# Mutations in a minibinder against a Bacillota DUF1016 protein

A loop lysine stands out in the binding site of this target, a DUF1016-containing protein from Bacillota: the starting 83-residue minibinder meets it through both a salt bridge and backbone hydrogen bonds. All structures and effects described here are model predictions, plausible but untested by experiment.

Target sequence: MLMNNNEYLDLVQTIKQEIQQAQYKATLSVNKELIMLYYNIGKIINEHKSWGNKFIENLAADIKLSFPNAKGYSVRNLKYMSKFASTYPDEQFVQTVSAQIPWSHNVAILDKVKGEKQREWYIRKTAENGWSHNVLIHQIESGLYERQAIADKISNFEIKNKK

Starting binder: SLYEKALKEYKKGNSLFLLQVLFEIDDPLEAAELVAYIHKRIKSKEAKKILRGLFNMAVSDVSEEEYDKAESFLEKKGVHLVQ

Backbone model:
Amino acid sequence: MLMNNNEYLDLVQTIKQEIQQAQYKATLSVNKELIMLYYNIGKIINEHKSWGNKFIENLAADIKLSFPNAKGYSVRNLKYMSKFASTYPDEQFVQTVSAQIPWSHNVAILDKVKGEKQREWYIRKTAENGWSHNVLIHQIESGLYERQAIADKISNFEIKNKK
Amino acid sequence: SLYEKALKEYKKGNSLFLLQVLFEIDDPLEAAELVAYIHKRIKSKEAKKILRGLFNMAVSDVSEEEYDKAESFLEKKGVHLVQ
């Protein structure tokens, strides 16, 4: 399916408006606004995945023309936004869970954690413990989730025997 | 100086001016230096939360190595980006 120029220009205008709105909302919760902005861009990209990688390359170039001083909209980061939106189809989850931690931490989890339950667990633990990016990566590489799952099984077995 | 002007505007509530300054800084460590400067000179927990968010917005598209280096600098200055 070939990209319609009018549809593309309308999409670019939509994304430009989202960027402007996020910048105005910086005084409320800058992290949450950034995470939701990137989620919304990722959803738009995913709705037009039939347009291929040329769409993302063109979008990155047009955003840079419109907002030459803004950062965050490289081809690489737009691809992460697409992956982020496809990984977390439930917007309420993103707004209430993923938005608790910075984008760089969310990217690390996308790159390094495969399971849906495991990703949610690491997001929540990062927020609860204030983990730096490097600490988060170390916890993932050390298999913390799996060790906690073993501990939970032992506890549940003990509770089950006391009814 | 640019640091003093950024601090003055940020204390007035002009968060967009600070964001624009941070976007013009190519090196995340240099951006972290400005953030640490401002963080040390403000008291409001809300203003500190916004400041951390502005930093993470400005460096949302850098390598892991660059982010970790800037984050480590900020942590040494008492600035924790996850809150």

That lysine is target K71. Mutations always refer to the binder, and each mutant is built on and compared with the current lead, initially the starting design.

## 1. F23Y+Y37F

Binder F23, in helix 2, packs against target N69, A70 and K71 and forms a backbone hydrogen bond with K71. Binder Y37, in helix 3, has no steady target contact. Introducing F23Y+Y37F is predicted to leave binding intact, and the lead is unchanged. Binder Y23 keeps the same contacts and F37 gains none, although binder L16 loses target Q23. The retained aromatic ring probably preserves the fit.

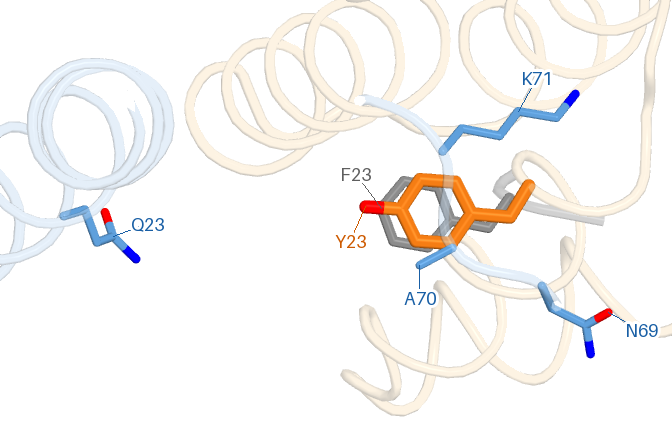
F23Y near target Q23, N69, A70 and K71, with the old side chain gray, the new one orange and target residues blue. These views use one predicted model apiece and draw its polar contacts as dashes; the text counts only contacts that most of the models share.

## 2. L54D

Binder L54, in helix 4, packs against target V30. The predicted verdict on L54D is strongly destabilizing for binding, and the mutation is dropped. The model finds no reliable binding arrangement. A likely reason is that aspartate, shorter and charged, is costly to strip of water and cannot replace leucine against a nonpolar surface.

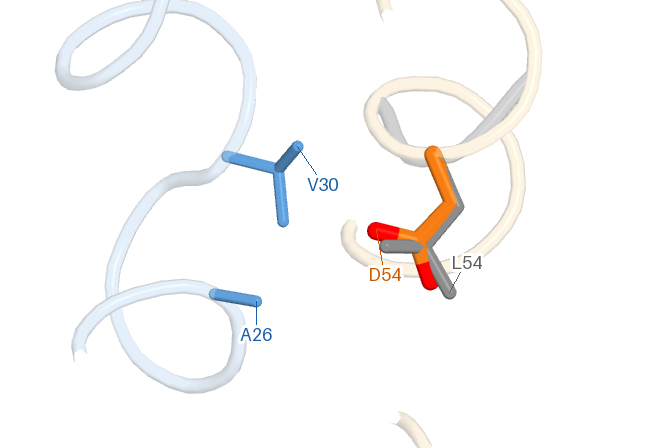
L54D, overlaid on the lead's pose, with target A26 and V30.

## 3. D26N+A58V

Binder D26, in a loop, forms the salt bridge with target K71, which binder A58 in helix 4 only grazes. Against the target, D26N+A58V is predicted to perform far worse than the current lead and is set aside. It cannot be placed with confidence. Asparagine removes the charge pairing, while valine adds bulk near the same lysine; either could be responsible.

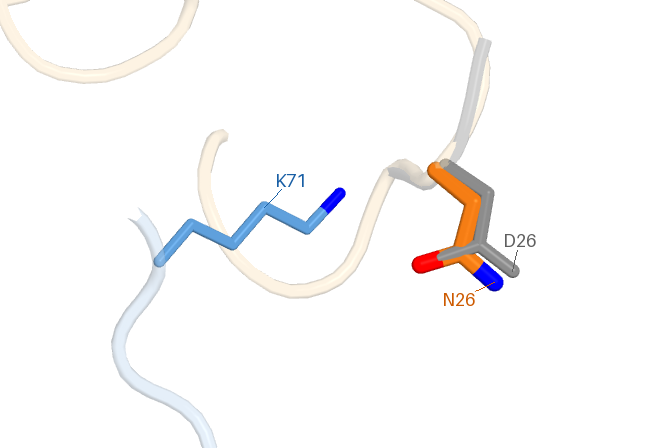
D26N, overlaid on the lead's pose, with target K71.

## 4. E71L+V82K

Binder E71, in helix 5, packs against target S132 and hydrogen-bonds to the backbone of target H133. Binder V82, in the terminal loop, nestles among target P102, H105, T126 and G130. In the model, E71L+V82K underperforms the current lead by a wide margin and is discarded. No dependable complex emerges. Leucine's side chain cannot accept a hydrogen bond, and lysine brings length and charge where a compact group fits, so both are plausible causes.

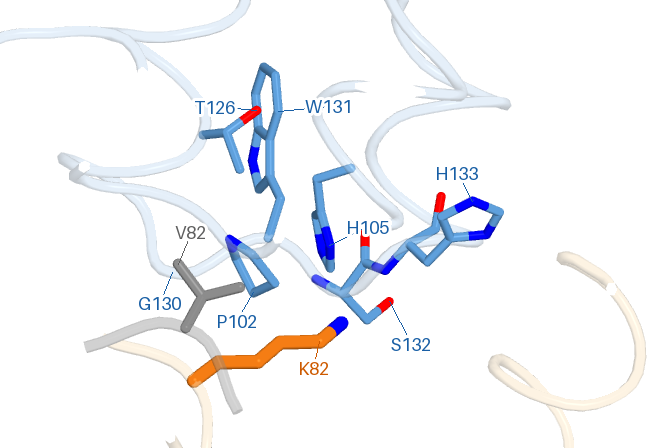
V82K, overlaid on the lead's pose, with target P102, H105, T126 and G130 to H133.

## 5. N56Q+E75L

Binder N56, in helix 4, rests on target P102, while binder E75 in helix 5 brushes target S132. The binder with N56Q+E75L is a stronger predicted hit and becomes the current lead. Both new residues keep their predecessors' contacts. Elsewhere, binder D68 gains packing on target N134, but binder L16 loses target Q23, binder S60 loses target W103, and binder E64 loses its salt bridge with target K112. These shifts do not explain the gain. Glutamine and leucine both favor helices, which may help.

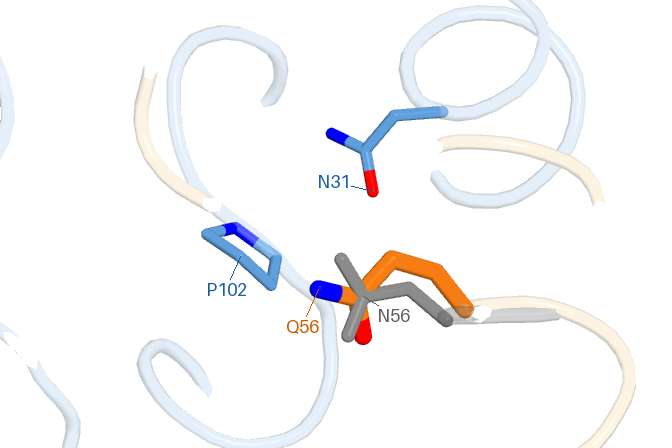
N56Q with target N31 and P102.

## 6. S15N+M57V

Binder S15, in helix 2, makes no consistent target contact, whereas binder M57 in helix 4 packs against target V30 and L34. Introducing S15N+M57V is expected to raise binding, and both mutations join the lead. Binder N15 lightly touches target T27, and binder V57 keeps L34 while giving up V30. A shorter, less flexible hydrophobic side chain may seat the helix better, but the two contributions cannot be separated.

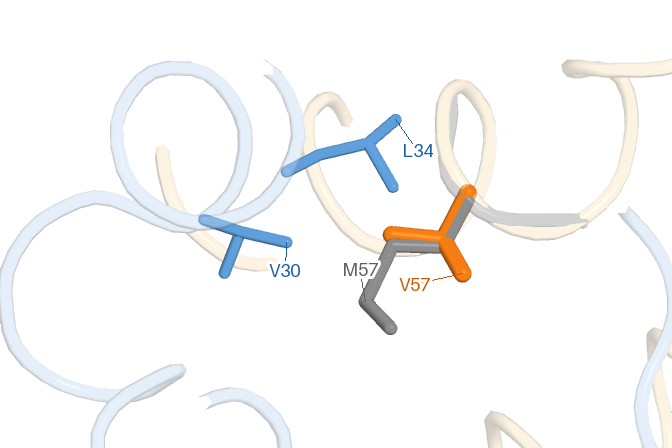
M57V with target V30 and L34.

## 7. L22E+D61S

Binder L22, in helix 2, lies at the edge of target K71. Binder D61, in a loop, packs against target G72 and N77 and hydrogen-bonds to S74 and to the backbone of Y73 and S74. The computed verdict on L22E+D61S is strongly destabilizing for binding, so the lead stands. The binding geometry becomes uncertain. Serine probably cannot reproduce the carboxylate's hydrogen-bond network, though a new charge at binder position 22 may also do harm.

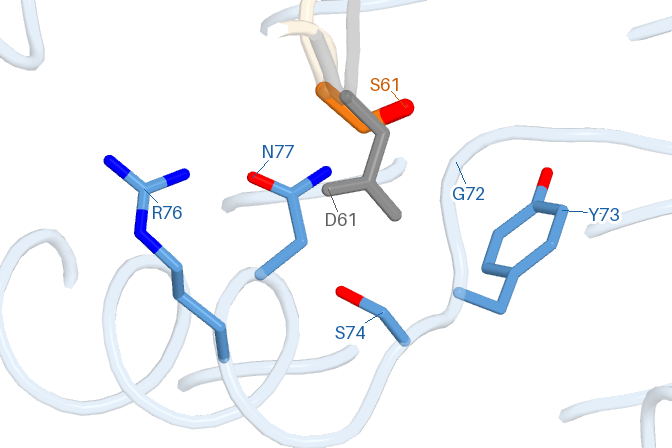
D61S, overlaid on the lead's pose, with target G72, Y73, S74, R76 and N77.

## 8. F23A+S60H

Binder F23 lies against target N69 to K71. Binder S60, in a loop, packs on and hydrogen-bonds to target Y38, and makes a backbone hydrogen bond with target N77. Against the target, F23A+S60H performs far worse than the current lead in the prediction and is not kept. No convincing placement is found. Alanine removes the ring that the tyrosine mutant retained, and histidine may crowd a space suited to serine.

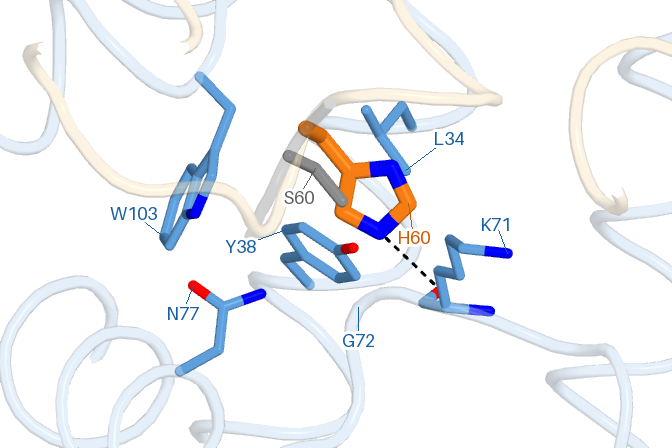
S60H with target L34, Y38, K71, G72, N77 and W103.

## 9. H80N

Binder H80, in the terminal loop, has no persistent contact with the target. As modelled, H80N outperforms the current lead and replaces it. Binder N80 hydrogen-bonds to the backbone of target G130. Meanwhile, binder N15 gains packing on target A26, and binder D68 loses target N134. The small amide appears well placed to reach the main chain at a glycine, probably securing the binder's tail.

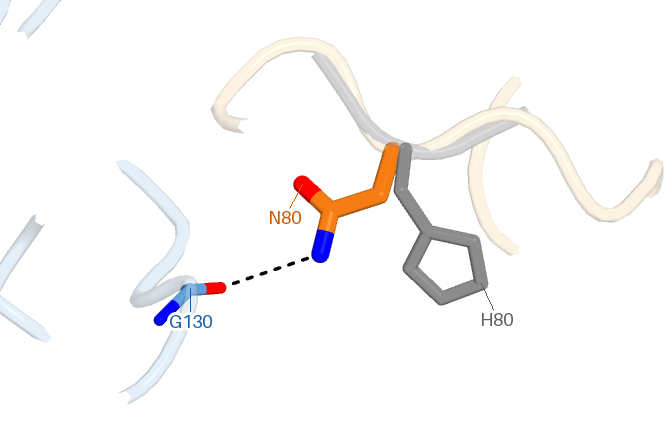
H80N with target G130.

## 10. A47S+I50V

Both positions lie in binder helix 4, where A47 makes no steady target contact and I50 packs against target S29. The binder with A47S+I50V is a weaker predicted hit, and the lead is retained. Binder S47 still has no partner, and V50 only skims target T27 and S29. Binder N15 moves from target A26 to T27, and binder Q83 reaches target G130. Serine favors helices less than alanine does, but this pair alone cannot locate the cause.

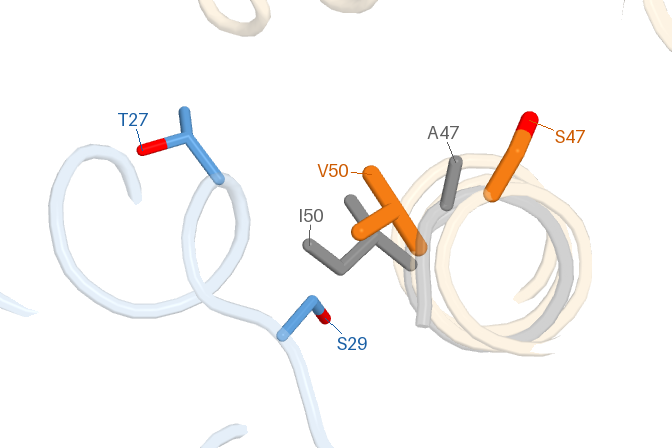
A47S+I50V with target T27 and S29.

## 11. G53I+A58E

In binder helix 4, G53 makes slight contact with target L28 and S29, as A58 does with target K71. Introducing G53I+A58E is predicted to lower binding sharply, and neither mutation is kept. Binder I53 packs on target V30 and N31, and binder E58 packs on and forms a salt bridge with target K71. However, binder N15 loses target A26 and binder Y67 loses target H105. The larger side chains may displace the binder, so that new local contacts come at the expense of overall fit.

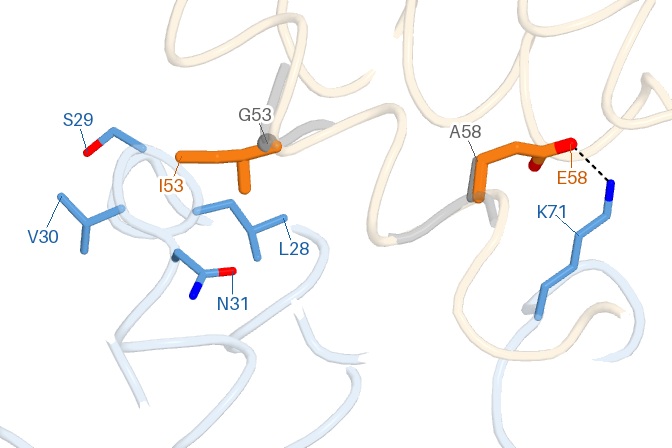
G53I+A58E with target L28 to N31 and K71.

## 12. I50V

Binder I50, which packs against target S29, is now mutated alone. The predicted verdict is neutral for binding, and the lead keeps isoleucine. Binder V50 makes only glancing contact with target T27, L28 and S29, and binder N15 loses target A26. The missing methyl group seems dispensable, which points to A47S, alone or in combination, as the problem in mutant 10.

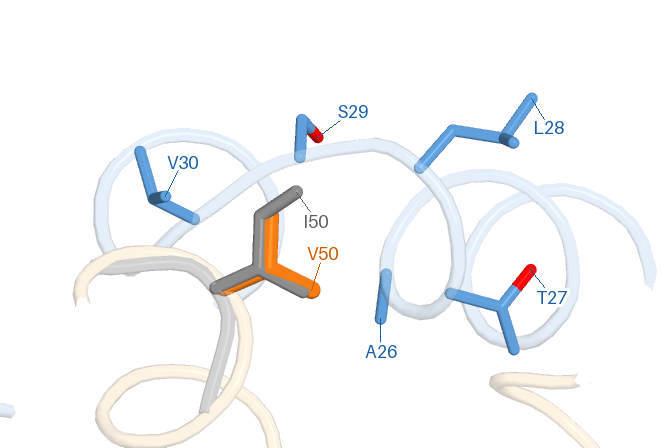
I50V with target A26 to V30.

## 13. E71V

Binder E71 contacts target S132 and the backbone of target H133. Against the target, E71V is computed to perform far worse than the current lead and is rejected. The model no longer settles on a complex. Valine lacks both the reach and the hydrogen-bond acceptor of glutamate, and its branching suits a helix poorly. The lost hydrogen bond, shared with E71L in mutant 4, is the likely common cause.

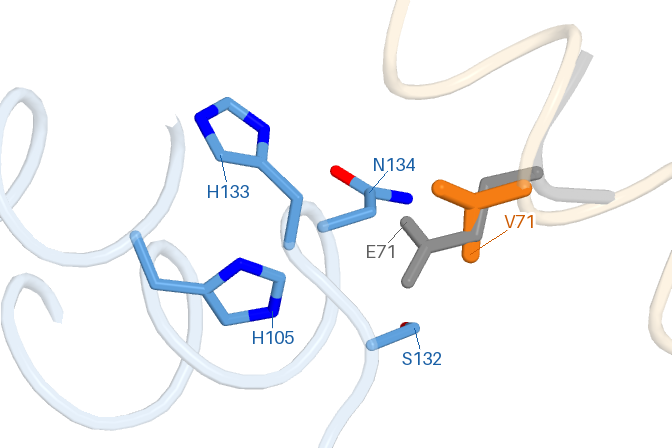
E71V, overlaid on the lead's pose, with target H105, S132, H133 and N134.

## 14. E24R+Y67H

Binder E24, in helix 2, just reaches target N69. Binder Y67, in helix 5, hydrogen-bonds to target S104 and packs against S104, H105 and H133. In the model, E24R+Y67H greatly underperforms the current lead and is left behind. Binder R24 remains peripheral, while binder H67 keeps its S104 contacts but loses both target histidines. Binder N15 also loses target A26, and binder F23 loses target N69. The smaller ring probably fills the site poorly, although the charge reversal may contribute.

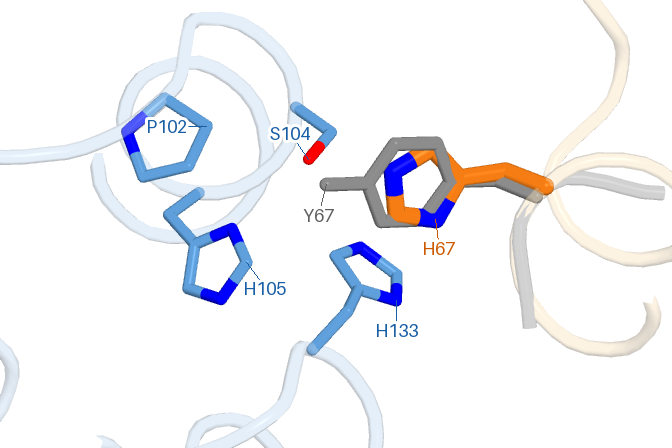
Y67H with target P102, S104, H105 and H133.

## 15. L22Q+L54Y

Binder L22 grazes target K71, and binder L54 now packs against target S29. The binder with L22Q+L54Y is a much weaker predicted hit and is not adopted. It has no well-defined position on the target. Tyrosine may be too bulky where aspartate was too short and polar. Alternatively, leucine at position 22 may support the binder's own fold; both mutants that replace it fare badly, though neither isolates it.

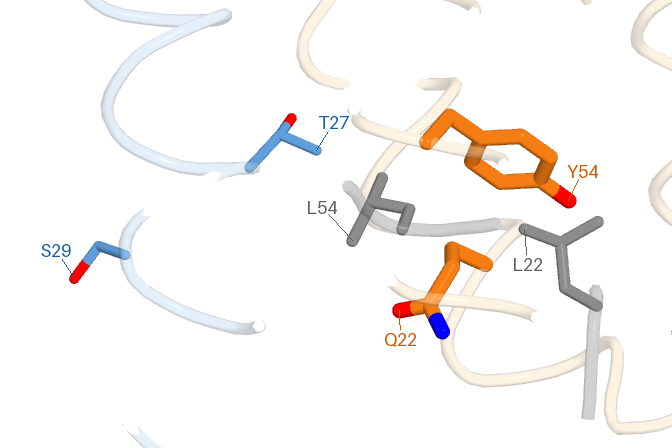
L22Q+L54Y with target T27 and S29.

## What the target wants from a binder

The best design is mutant 9, which carries S15N+N56Q+M57V+E75L+H80N. It is predicted to bind far better than the starting design, with a confidently modelled interface.

Final binder: SLYEKALKEYKKGNNLFLLQVLFEIDDPLEAAELVAYIHKRIKSKEAKKILRGLFQVAVSDVSEEEYDKAESFLLKKGVNLVQ

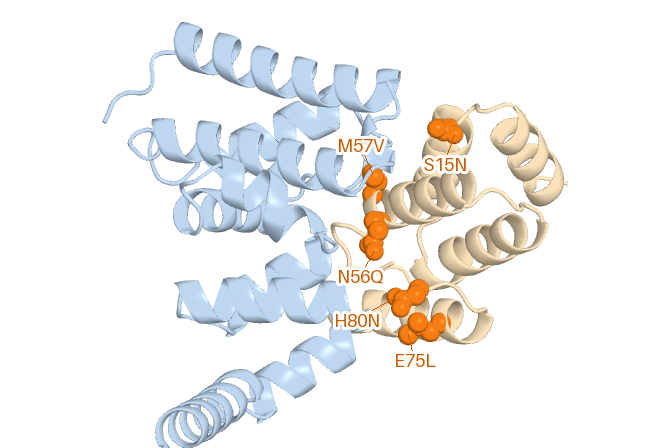
The final complex, with the target pale blue, the binder pale orange and side chains that differ from the start as orange spheres.

Along target N69 to N77, the predictions favor an aromatic ring at binder position 23, a small serine at 60 that also bonds to target Y38, and an aspartate at 61 to engage the loop backbone. Against target L28, S29 and L34, they favor aliphatic side chains on helix 4: isoleucine or valine at 50, leucine at 54 and valine at 57.

Around target P102 to H105 and G130 to H133, they favor binder Q56, the large ring of Y67, hydrogen bonds from D68, E71 and N80, and a compact V82. Support is most direct for binder L54, E71 and N80, each tested singly; the remaining preferences rest mostly on paired mutations or contacts alone.

The predictions disfavor aspartate at binder position 54 and hydrophobic replacements for E71. More tentatively, they argue against removing binder L22 or D26, placing serine at 47, and adding bulk at 53, 54, 58 or 60, even where a larger residue creates new contacts.